# Variants of a minibinder against toluene monooxygenase

The target is toluene monooxygenase from Actinomycetes.

Target sequence: MAMFPVQGIVEGDFVVVLVTPDDTDPMTAVAQAIAHHGIGTRVAAQDRPLKVRYQGRILDDDATIAGSGIAPMEVLEVVHA

Starting binder sequence: SKEAYEILKKEFEEQLEVVKKSKNPEEYVKSLKKNFKTLVELLKEGFSLEVTLEIQRKLFKRVLERIKQQ

Structure prediction before any mutation:
């Protein structure tokens, strides 16, 4: 599904961003869409890759929203891991 | 539609006035503006006004929670 709305939060950030990835996008793309607004500004960039954390679990880079059972408007966190 | 956009914009303007009263409003104002552009794109892509408003309001509830934690 194109334009799948989720709430994005970068760990350590205070701003919530609405992002609308395709629900078949890999988590690497989802992480970048969320991080684009806060890493390098409010949150320092680190020399570690960005991961999506959902309900306390870090998702694989090739996981998708559709394959992970994530519902619309759920919270996805981006962490350095 | 133009009517749906105006309803969304009115809600956005009310939300802006709330965040402008926060301790550090600059980044919240930028975030709300970016999120409003995304909401308008959802409307253009065929999301109903009702669904788009629910998204807008759910998002703002979380924004308010984050402001209170500052």
């Amino acid at each position: 599904m194109a334009m799948f709305p989720v709430q994005g939060i970068v760990e350590g950030d205070f701003v919530v961003v609405l992002v609308t990835p395709d629900d078949t996008d890999p988590m690497t793309a989802v992480a970048q869409a969320i991080a684009h607004h806060g890493i390098g500004t409010r949150v320092a960039a680190q020399d570690r890759p960005l991961k999506v954390r959902y309900q306390g679990r870090i998702l694989d880079d090739d996981a998708t929203i559709a394959g992970s059972g994530i519902a619309p408007m759920e919270v996805l966190e981006v962490v350095h891991a | 539609s133009k009517e749906a956009y105006e309803i969304l914009k009115k809600e956005f303007e009310e939300q802006l006035e709330v965040v402008k009263k926060s301790k550090n409003p600059e980044e919240y104002v930028k975030s709300l503006k970016k999120n409003f552009k995304t909401l308008v794109e959802l409307l253009k892509e065929g999301f109903s006004l009702e669904v788009t408003l629910e998204i807008q309001r759910k998002l703002f509830k979380r924004v308010l929670e984050r402001i209170k934690q500052q």

All structures and effects described here are computational predictions, and none has been confirmed by experiment.

## 1. Positions 39 and 42

The starting binder, which is the current lead, receives alanine in place of Leu39 and aspartate in place of Leu42. On its second helix, Leu39 touches target Leu18, and Leu42 touches target Met3 and Thr20. After these changes, the binder is predicted to hold the target far more loosely. No reliable complex emerges, plausibly because a nonpolar patch loses bulk and gains a charge.

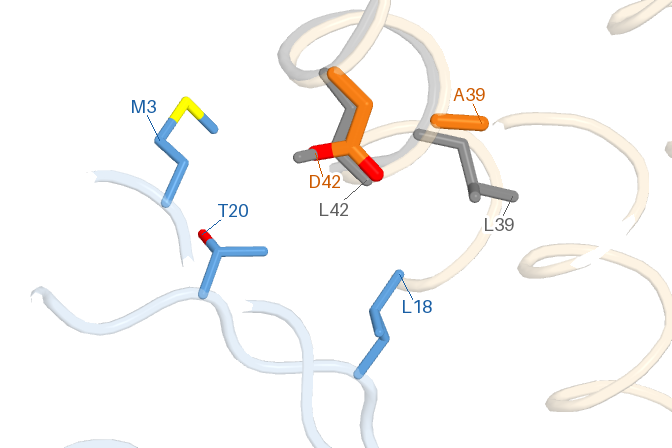
Ala39 and Asp42 are overlaid on the earlier pose, with old side chains gray, new ones orange, and target Met3, Leu18 and Thr20 blue. Throughout, dashed lines are the polar contacts of just the one model drawn; the description keeps to bonds found in a majority of the models.

## 2. Positions 41 and 42

This variant has tyrosine in place of Glu41, which grazes target Met3, and glutamate in place of Leu42, which meets target Met3 and Thr20. With this pair, predicted affinity falls steeply, and the binder's placement is uncertain. An acid at position 42 is common to both variants so far, suggesting that this site needs a nonpolar group.

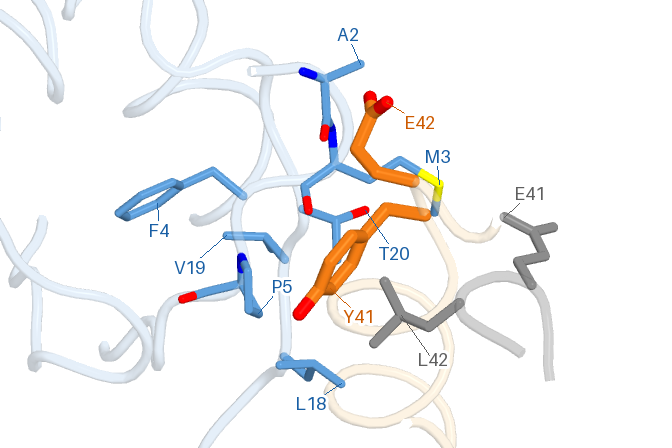
Tyr41 and Glu42 are overlaid on the earlier pose near target Met3, Leu18 and Thr20.

## 3. Positions 27 and 31

The second helix takes proline in place of Glu27 and glutamine in place of Ser31. Glu27 touches target Phe14 and forms a salt bridge with target Arg42, while Ser31 touches target Val15 and hydrogen-bonds to the target's Val16 backbone. With both in place, the modelled binder appears to underperform the current lead badly. It finds no dependable position; proline may distort the helix, and glutamine may crowd the interface.

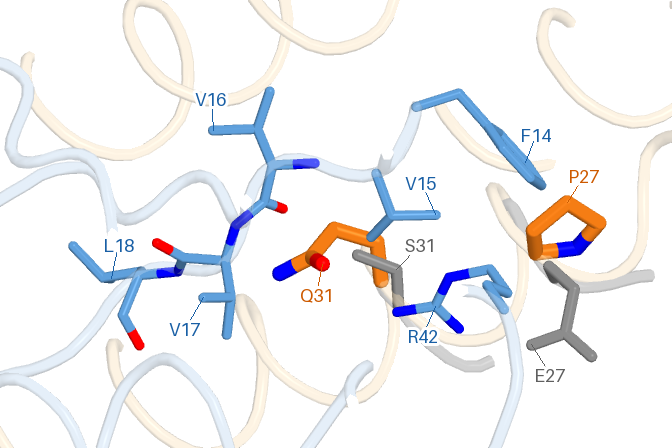
Pro27 and Gln31 are superimposed on the earlier pose beside target Phe14, Val15, Val16 and Arg42.

## 4. Positions 45 and 66

Lysine stands in place of Glu45, a neighbor of target Met3, and isoleucine in place of Arg66. From the third helix, Arg66 contacts target Ile9 and Val16 and hydrogen-bonds to the target's Asp13 backbone. After these changes, the binder is expected to hold on about as tightly as the current lead, which is retained. Lys45 still reaches target Met3, and Ile66 rests against target Phe14 and Val16, perhaps offsetting the hydrogen bonds lost here and at binder Ser31.

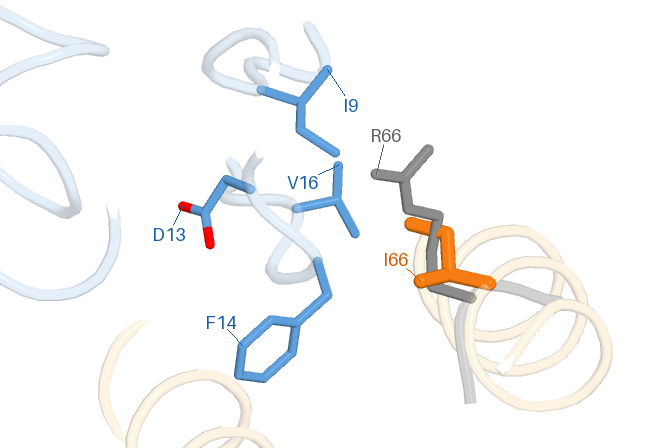
Isoleucine in place of Arg66 is shown with target Ile9, Asp13, Phe14 and Val16.

## 5. Position 28

The sole change is arginine in place of Tyr28, which leans on target Phe14 from the second helix. With arginine, computed affinity falls sharply. No trustworthy arrangement results, suggesting that the starting design relies on contact between these aromatic residues.

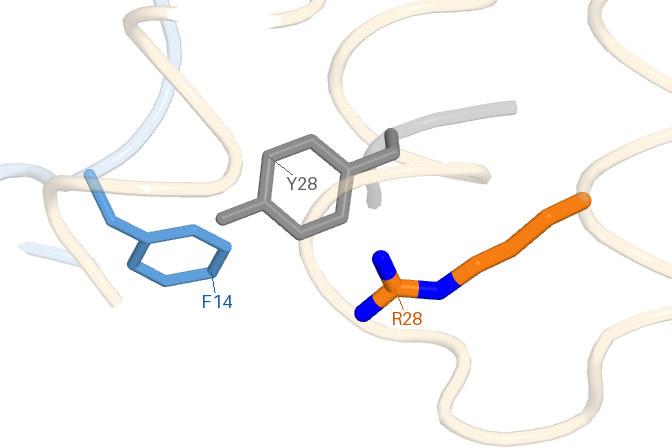
Arginine in place of Tyr28 is overlaid on the earlier pose beside target Phe14.

## 6. Positions 27 and 34

This variant carries tryptophan in place of Glu27, the partner of target Phe14 and Arg42, and serine in place of Lys34, which lies against target Val17 and His37. With these in place, the modelled binder appears to fall far short of the current lead. Trp27 keeps both neighbors but cannot form the salt bridge, and Ser34 only brushes target His37. Binder Asn35 also loses its hydrogen bond to target Val16, so several losses may contribute.

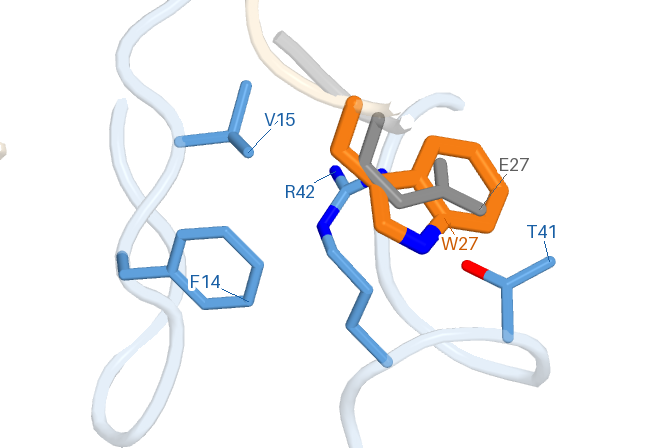
Tryptophan in place of Glu27 is shown with target Phe14, Val15, Thr41 and Arg42.

## 7. Positions 31 and 55

The binder takes lysine in place of Ser31, which engages target Val15 and Val16, and methionine in place of Ile55, a third-helix residue touching target Pro5, Leu18 and Met73. After these changes, its predicted hold is much looser than the current lead's. The complex is unresolved; lysine may be too long, or flexible methionine may fit less well than branched isoleucine.

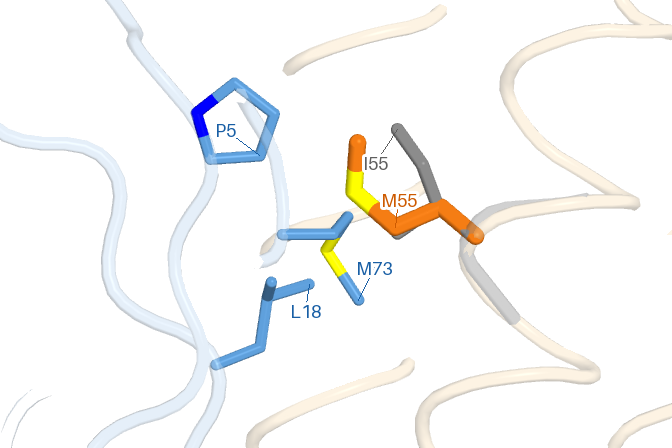
Methionine in place of Ile55 is overlaid on the earlier pose among target Pro5, Leu18 and Met73.

## 8. Positions 35 and 66

Tyrosine enters in place of Asn35, which hydrogen-bonds to the target backbone at Val16 and Leu18, and tryptophan in place of Arg66, which contacts target Ile9, Asp13 and Val16. With both rings, predicted affinity drops far. Tyr35 loses the bond to target Leu18, while Trp66 bonds to the target's Phe14 backbone. Binder Ser31, Leu42 and Lys58 also lose interactions, suggesting that the added bulk shifts the helices.

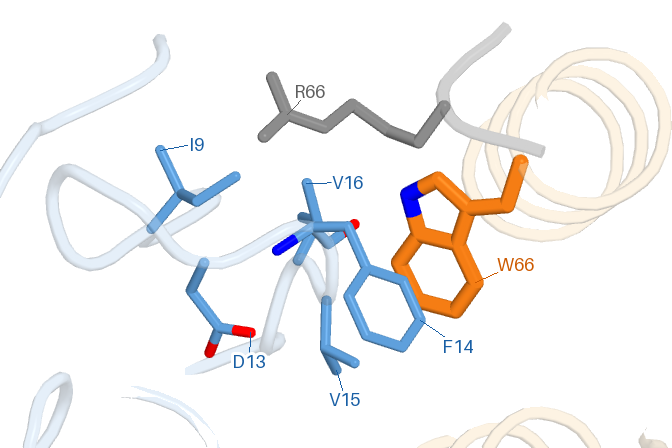
Tryptophan in place of Arg66 is drawn with target Ile9 and Asp13 through Val16.

## 9. Position 31

Glutamine in place of Ser31 now comes alone, at the site adjoining target Val15 and Val16. With it in place, the modelled binder appears to underperform the current lead by a wide margin. No reliable binding mode remains. As with lysine, the likely explanation is that a long side chain cannot fit so near the target backbone.

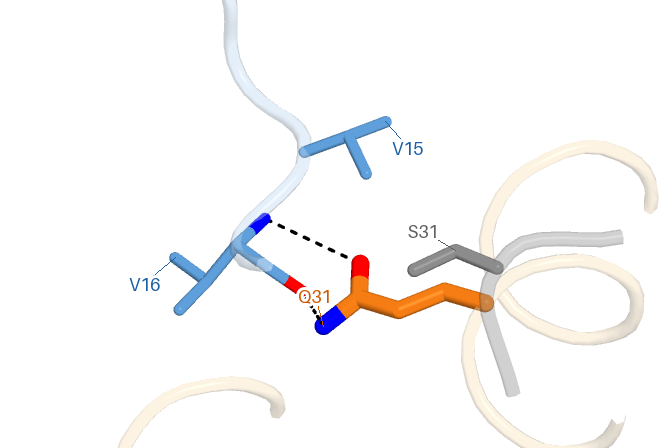
Glutamine in place of Ser31 is shown with target Val15 and Val16.

## 10. Positions 27 and 28

This variant has isoleucine in place of Glu27 and phenylalanine in place of Tyr28. Both original residues touch target Phe14, and Glu27 pairs with target Arg42. After these changes, the binder is predicted to hold on far more loosely. Both new residues reach target Val15, but the salt bridge and Asn35's bond to target Val16 disappear. Extra nonpolar contact seems a poor substitute for these polar links.

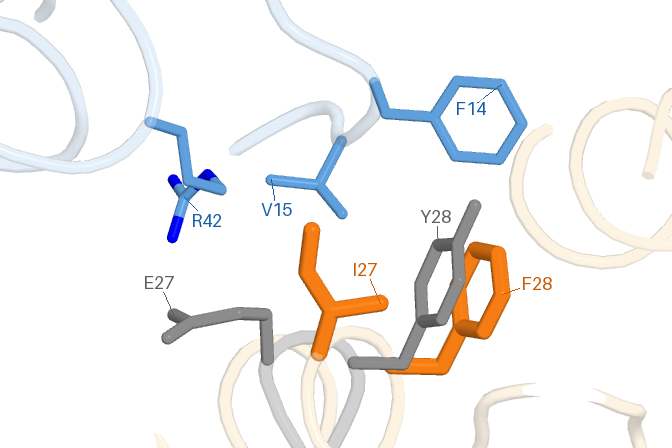
The new Ile27 and Phe28 are shown with target Phe14, Val15 and Arg42.

## 11. Positions 47 and 66

Leucine stands in place of Phe47, a loop residue against target Met3, and aspartate in place of Arg66, which meets target Ile9, Asp13 and Val16. With this pair, computed affinity stays about level, and the current lead remains. Leu47 makes no lasting contact, Asp66 only skims the target, and binder Asn35 and Arg62 lose hydrogen bonds. Tyr28 gains a bond to the target's Phe14 backbone, but the contacts do not fully explain the tolerance.

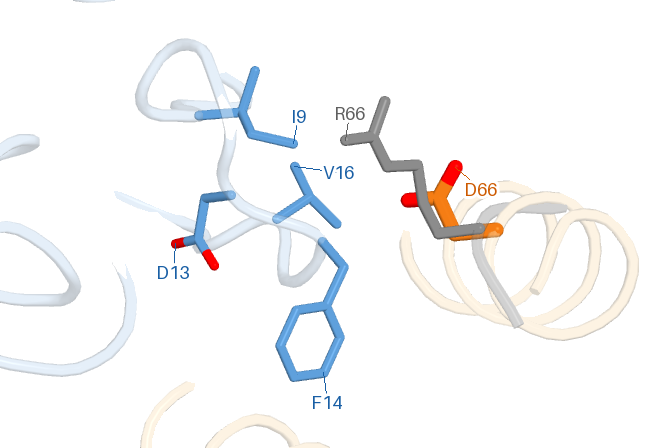
Aspartate in place of Arg66 is drawn with target Ile9, Asp13, Phe14 and Val16.

## 12. Positions 41 and 45

Asparagine appears in place of both Glu41, which grazes target Met3, and Glu45, which rests on it. With these in place, the modelled binder appears to outbind the current lead, and both changes are carried forward. Local contacts are unchanged, but Tyr28 now reaches target Val15, and Arg66 touches target Phe14 and bonds to its backbone. Neutral amides may suit a methionine neighbor better than acids do, although the distant gains have no obvious cause.

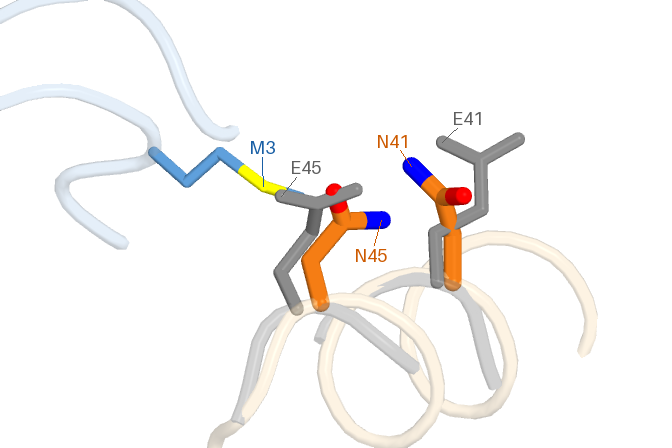
The new Asn41 and Asn45 are shown beside target Met3.

## 13. Positions 39 and 45

The binder receives glutamate in place of Leu39, which contacts target Leu18, and serine in place of Asn45, which contacts target Met3. After these changes, it is expected to hold on about as tightly as the current lead, and neither is kept. Both new side chains scarcely reach their neighbors, so these contacts are probably peripheral.

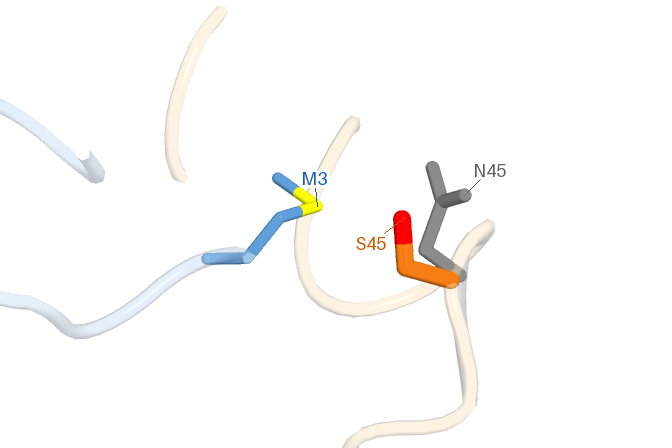
Serine in place of Asn45 is shown beside target Met3.

## 14. Positions 34 and 66

This variant has asparagine in place of Lys34, now touching target His37, and leucine in place of Arg66, now engaging target Ile9, Asp13, Phe14 and Val16. With these changes, predicted affinity rises, and the variant becomes the current lead. Asn34 hardly meets target His37, while Leu66 forgoes backbone hydrogen bonds and settles against target Ile9, Val15 and Val16. Leucine plausibly suits this aliphatic patch, though the two contributions cannot be separated.

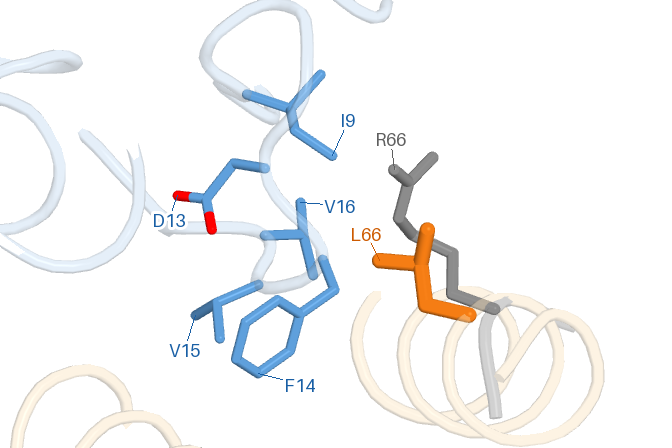
Leucine in place of Arg66 is drawn with target Ile9 and Asp13 through Val16.

## 15. Position 28

Arginine in place of Tyr28 is tested in the current lead, where tyrosine touches target Phe14 and hydrogen-bonds to its backbone. With arginine in place, the modelled binder appears to outbind the current lead and replaces it. Arg28 keeps both interactions, and binder Asn24, Ser31 and Asn35 gain contacts with target Phe14, Val15 and Val17, respectively, although Arg62 loses its bond to target Gln7. The contrast with variant 5 must involve the intervening changes; perhaps removing Arg66 spares Arg28 a competing positive charge.

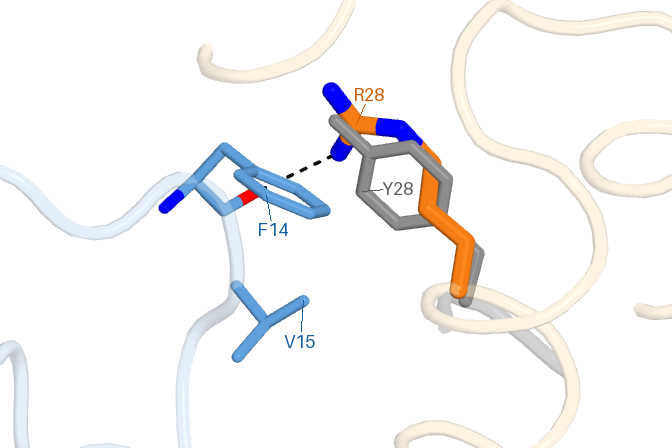
Arginine in place of Tyr28 is shown with target Phe14 and Val15.

## 16. Positions 27 and 70

Valine enters in place of Glu27, the partner of target Phe14 and Arg42, and tyrosine in place of the terminal Gln70, which touches target Phe14. After these changes, the predicted hold is looser than the current lead's. Both positions keep their neighbors, which leaves the missing salt bridge as the likeliest cause.

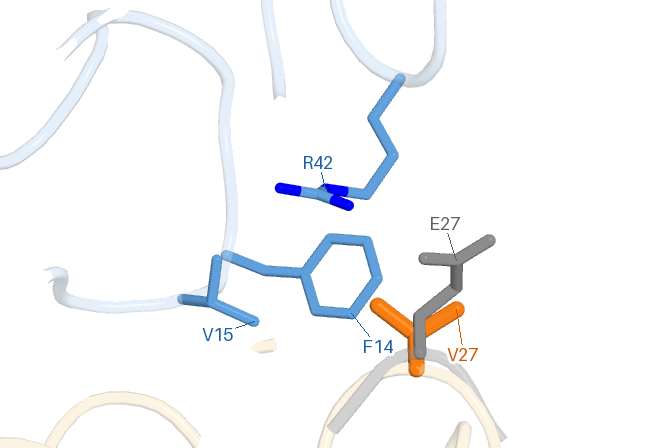
Valine in place of Glu27 is drawn with target Phe14, Val15 and Arg42.

## 17. Positions 35 and 62

This variant carries aspartate in place of Asn35, which bonds to the target backbone at Val16 and Leu18, and threonine in place of Arg62, which lies on target Ile9 and Val16. With this pair, computed affinity stays roughly where it was, and the current lead stands. Asp35, whose side chain lacks a hydrogen-bond donor, keeps only the bond to target Leu18. Thr62 bonds to target Gln7, which may compensate.

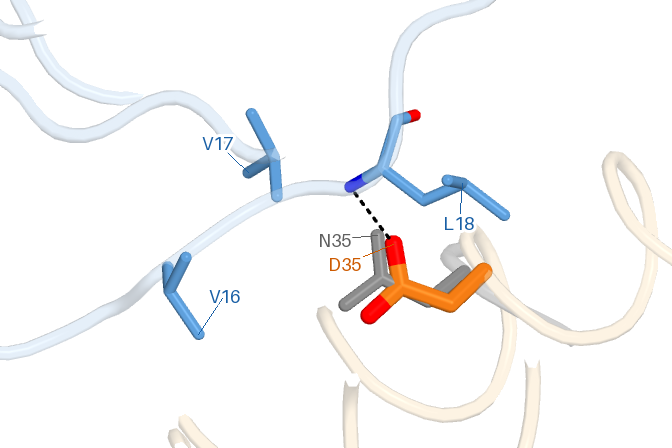
Aspartate in place of Asn35 is shown with target Val16, Val17 and Leu18.

## 18. Positions 25 and 35

Alanine in place of Pro25, which has no persistent target contact, accompanies aspartate in place of Asn35, the partner of target Val16 through Leu18. With both in place, the modelled binder appears to match the current lead without displacing it. Asp35 again bonds only to target Leu18, so its tolerance seems not to require Thr62.

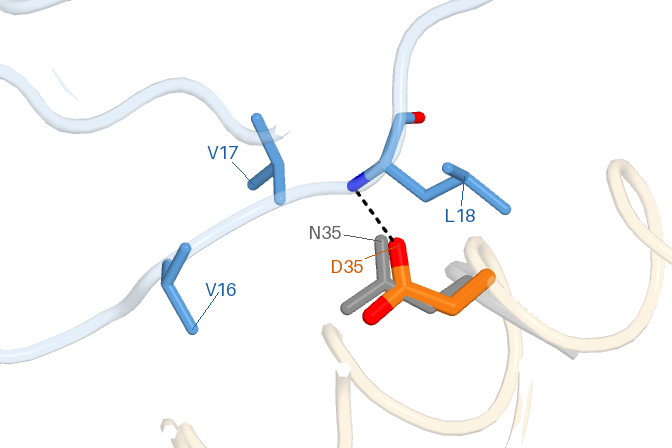
Aspartate in place of Asn35 is drawn beside target Val16 through Leu18.

## 19. Positions 62 and 66

The third helix takes lysine in place of Arg62, which touches target Ile9 and Val16, and valine in place of Leu66, which touches target Val15 and Val16. After these changes, the binder is predicted to hold on far more loosely than the current lead. No credible complex forms. Valine is shorter than leucine and less suited to helices, so the pair may uncover target Val16, though neither change is tested alone.

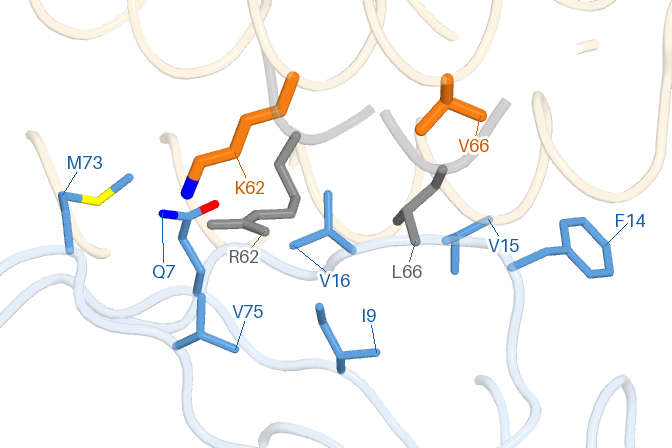
Lys62 and Val66 are overlaid on the earlier pose near target Gln7, Ile9, Val15 and Val16.

## The resulting design and the target's preferences

Variant 15 ranks best overall and is predicted to bind far better than the start. It carries arginine in place of Tyr28, leucine in place of Arg66, and asparagine in place of Lys34, Glu41 and Glu45.

Final binder sequence: SKEAYEILKKEFEEQLEVVKKSKNPEERVKSLKNNFKTLVNLLKNGFSLEVTLEIQRKLFKRVLELIKQQ

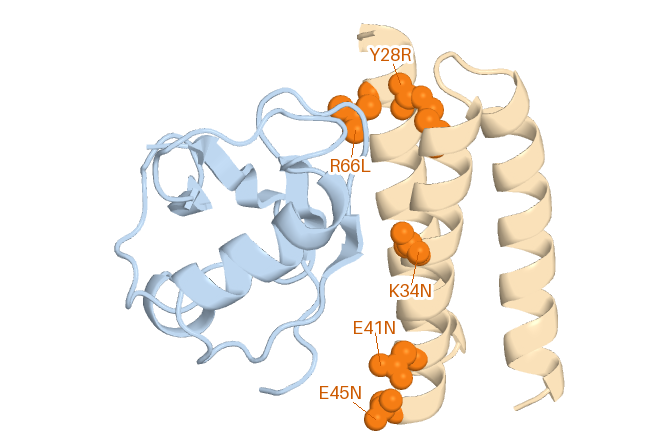
The final complex shows the target in pale blue, the binder in pale orange, and side chains that differ from the start as orange spheres.

The predictions favor a binder that meets the target backbone from Val16 to Leu18 with compact polar groups: serine at position 31 and asparagine, or aspartate, at 35. They also favor Glu27 opposite target Arg42, although every replacement there comes with a second change. Nonpolar contact comes from Leu42 against target Met3 and Thr20, Ile55 and the untested Leu59 around target Leu18, and Leu66 against target Val15 and Val16. Neutral amides at 41 and 45 are favored as a pair.

The choice at binder position 28, beside target Phe14, depends on context: tyrosine is preferred in the starting design, and arginine once the other retained changes are present. Positions 39, 45 and 47 appear more forgiving. The predictions disfavor long side chains at 31, acids at 42, loss of the charge at 27, bulky rings at 35 and 66 together, and Lys62 combined with Val66.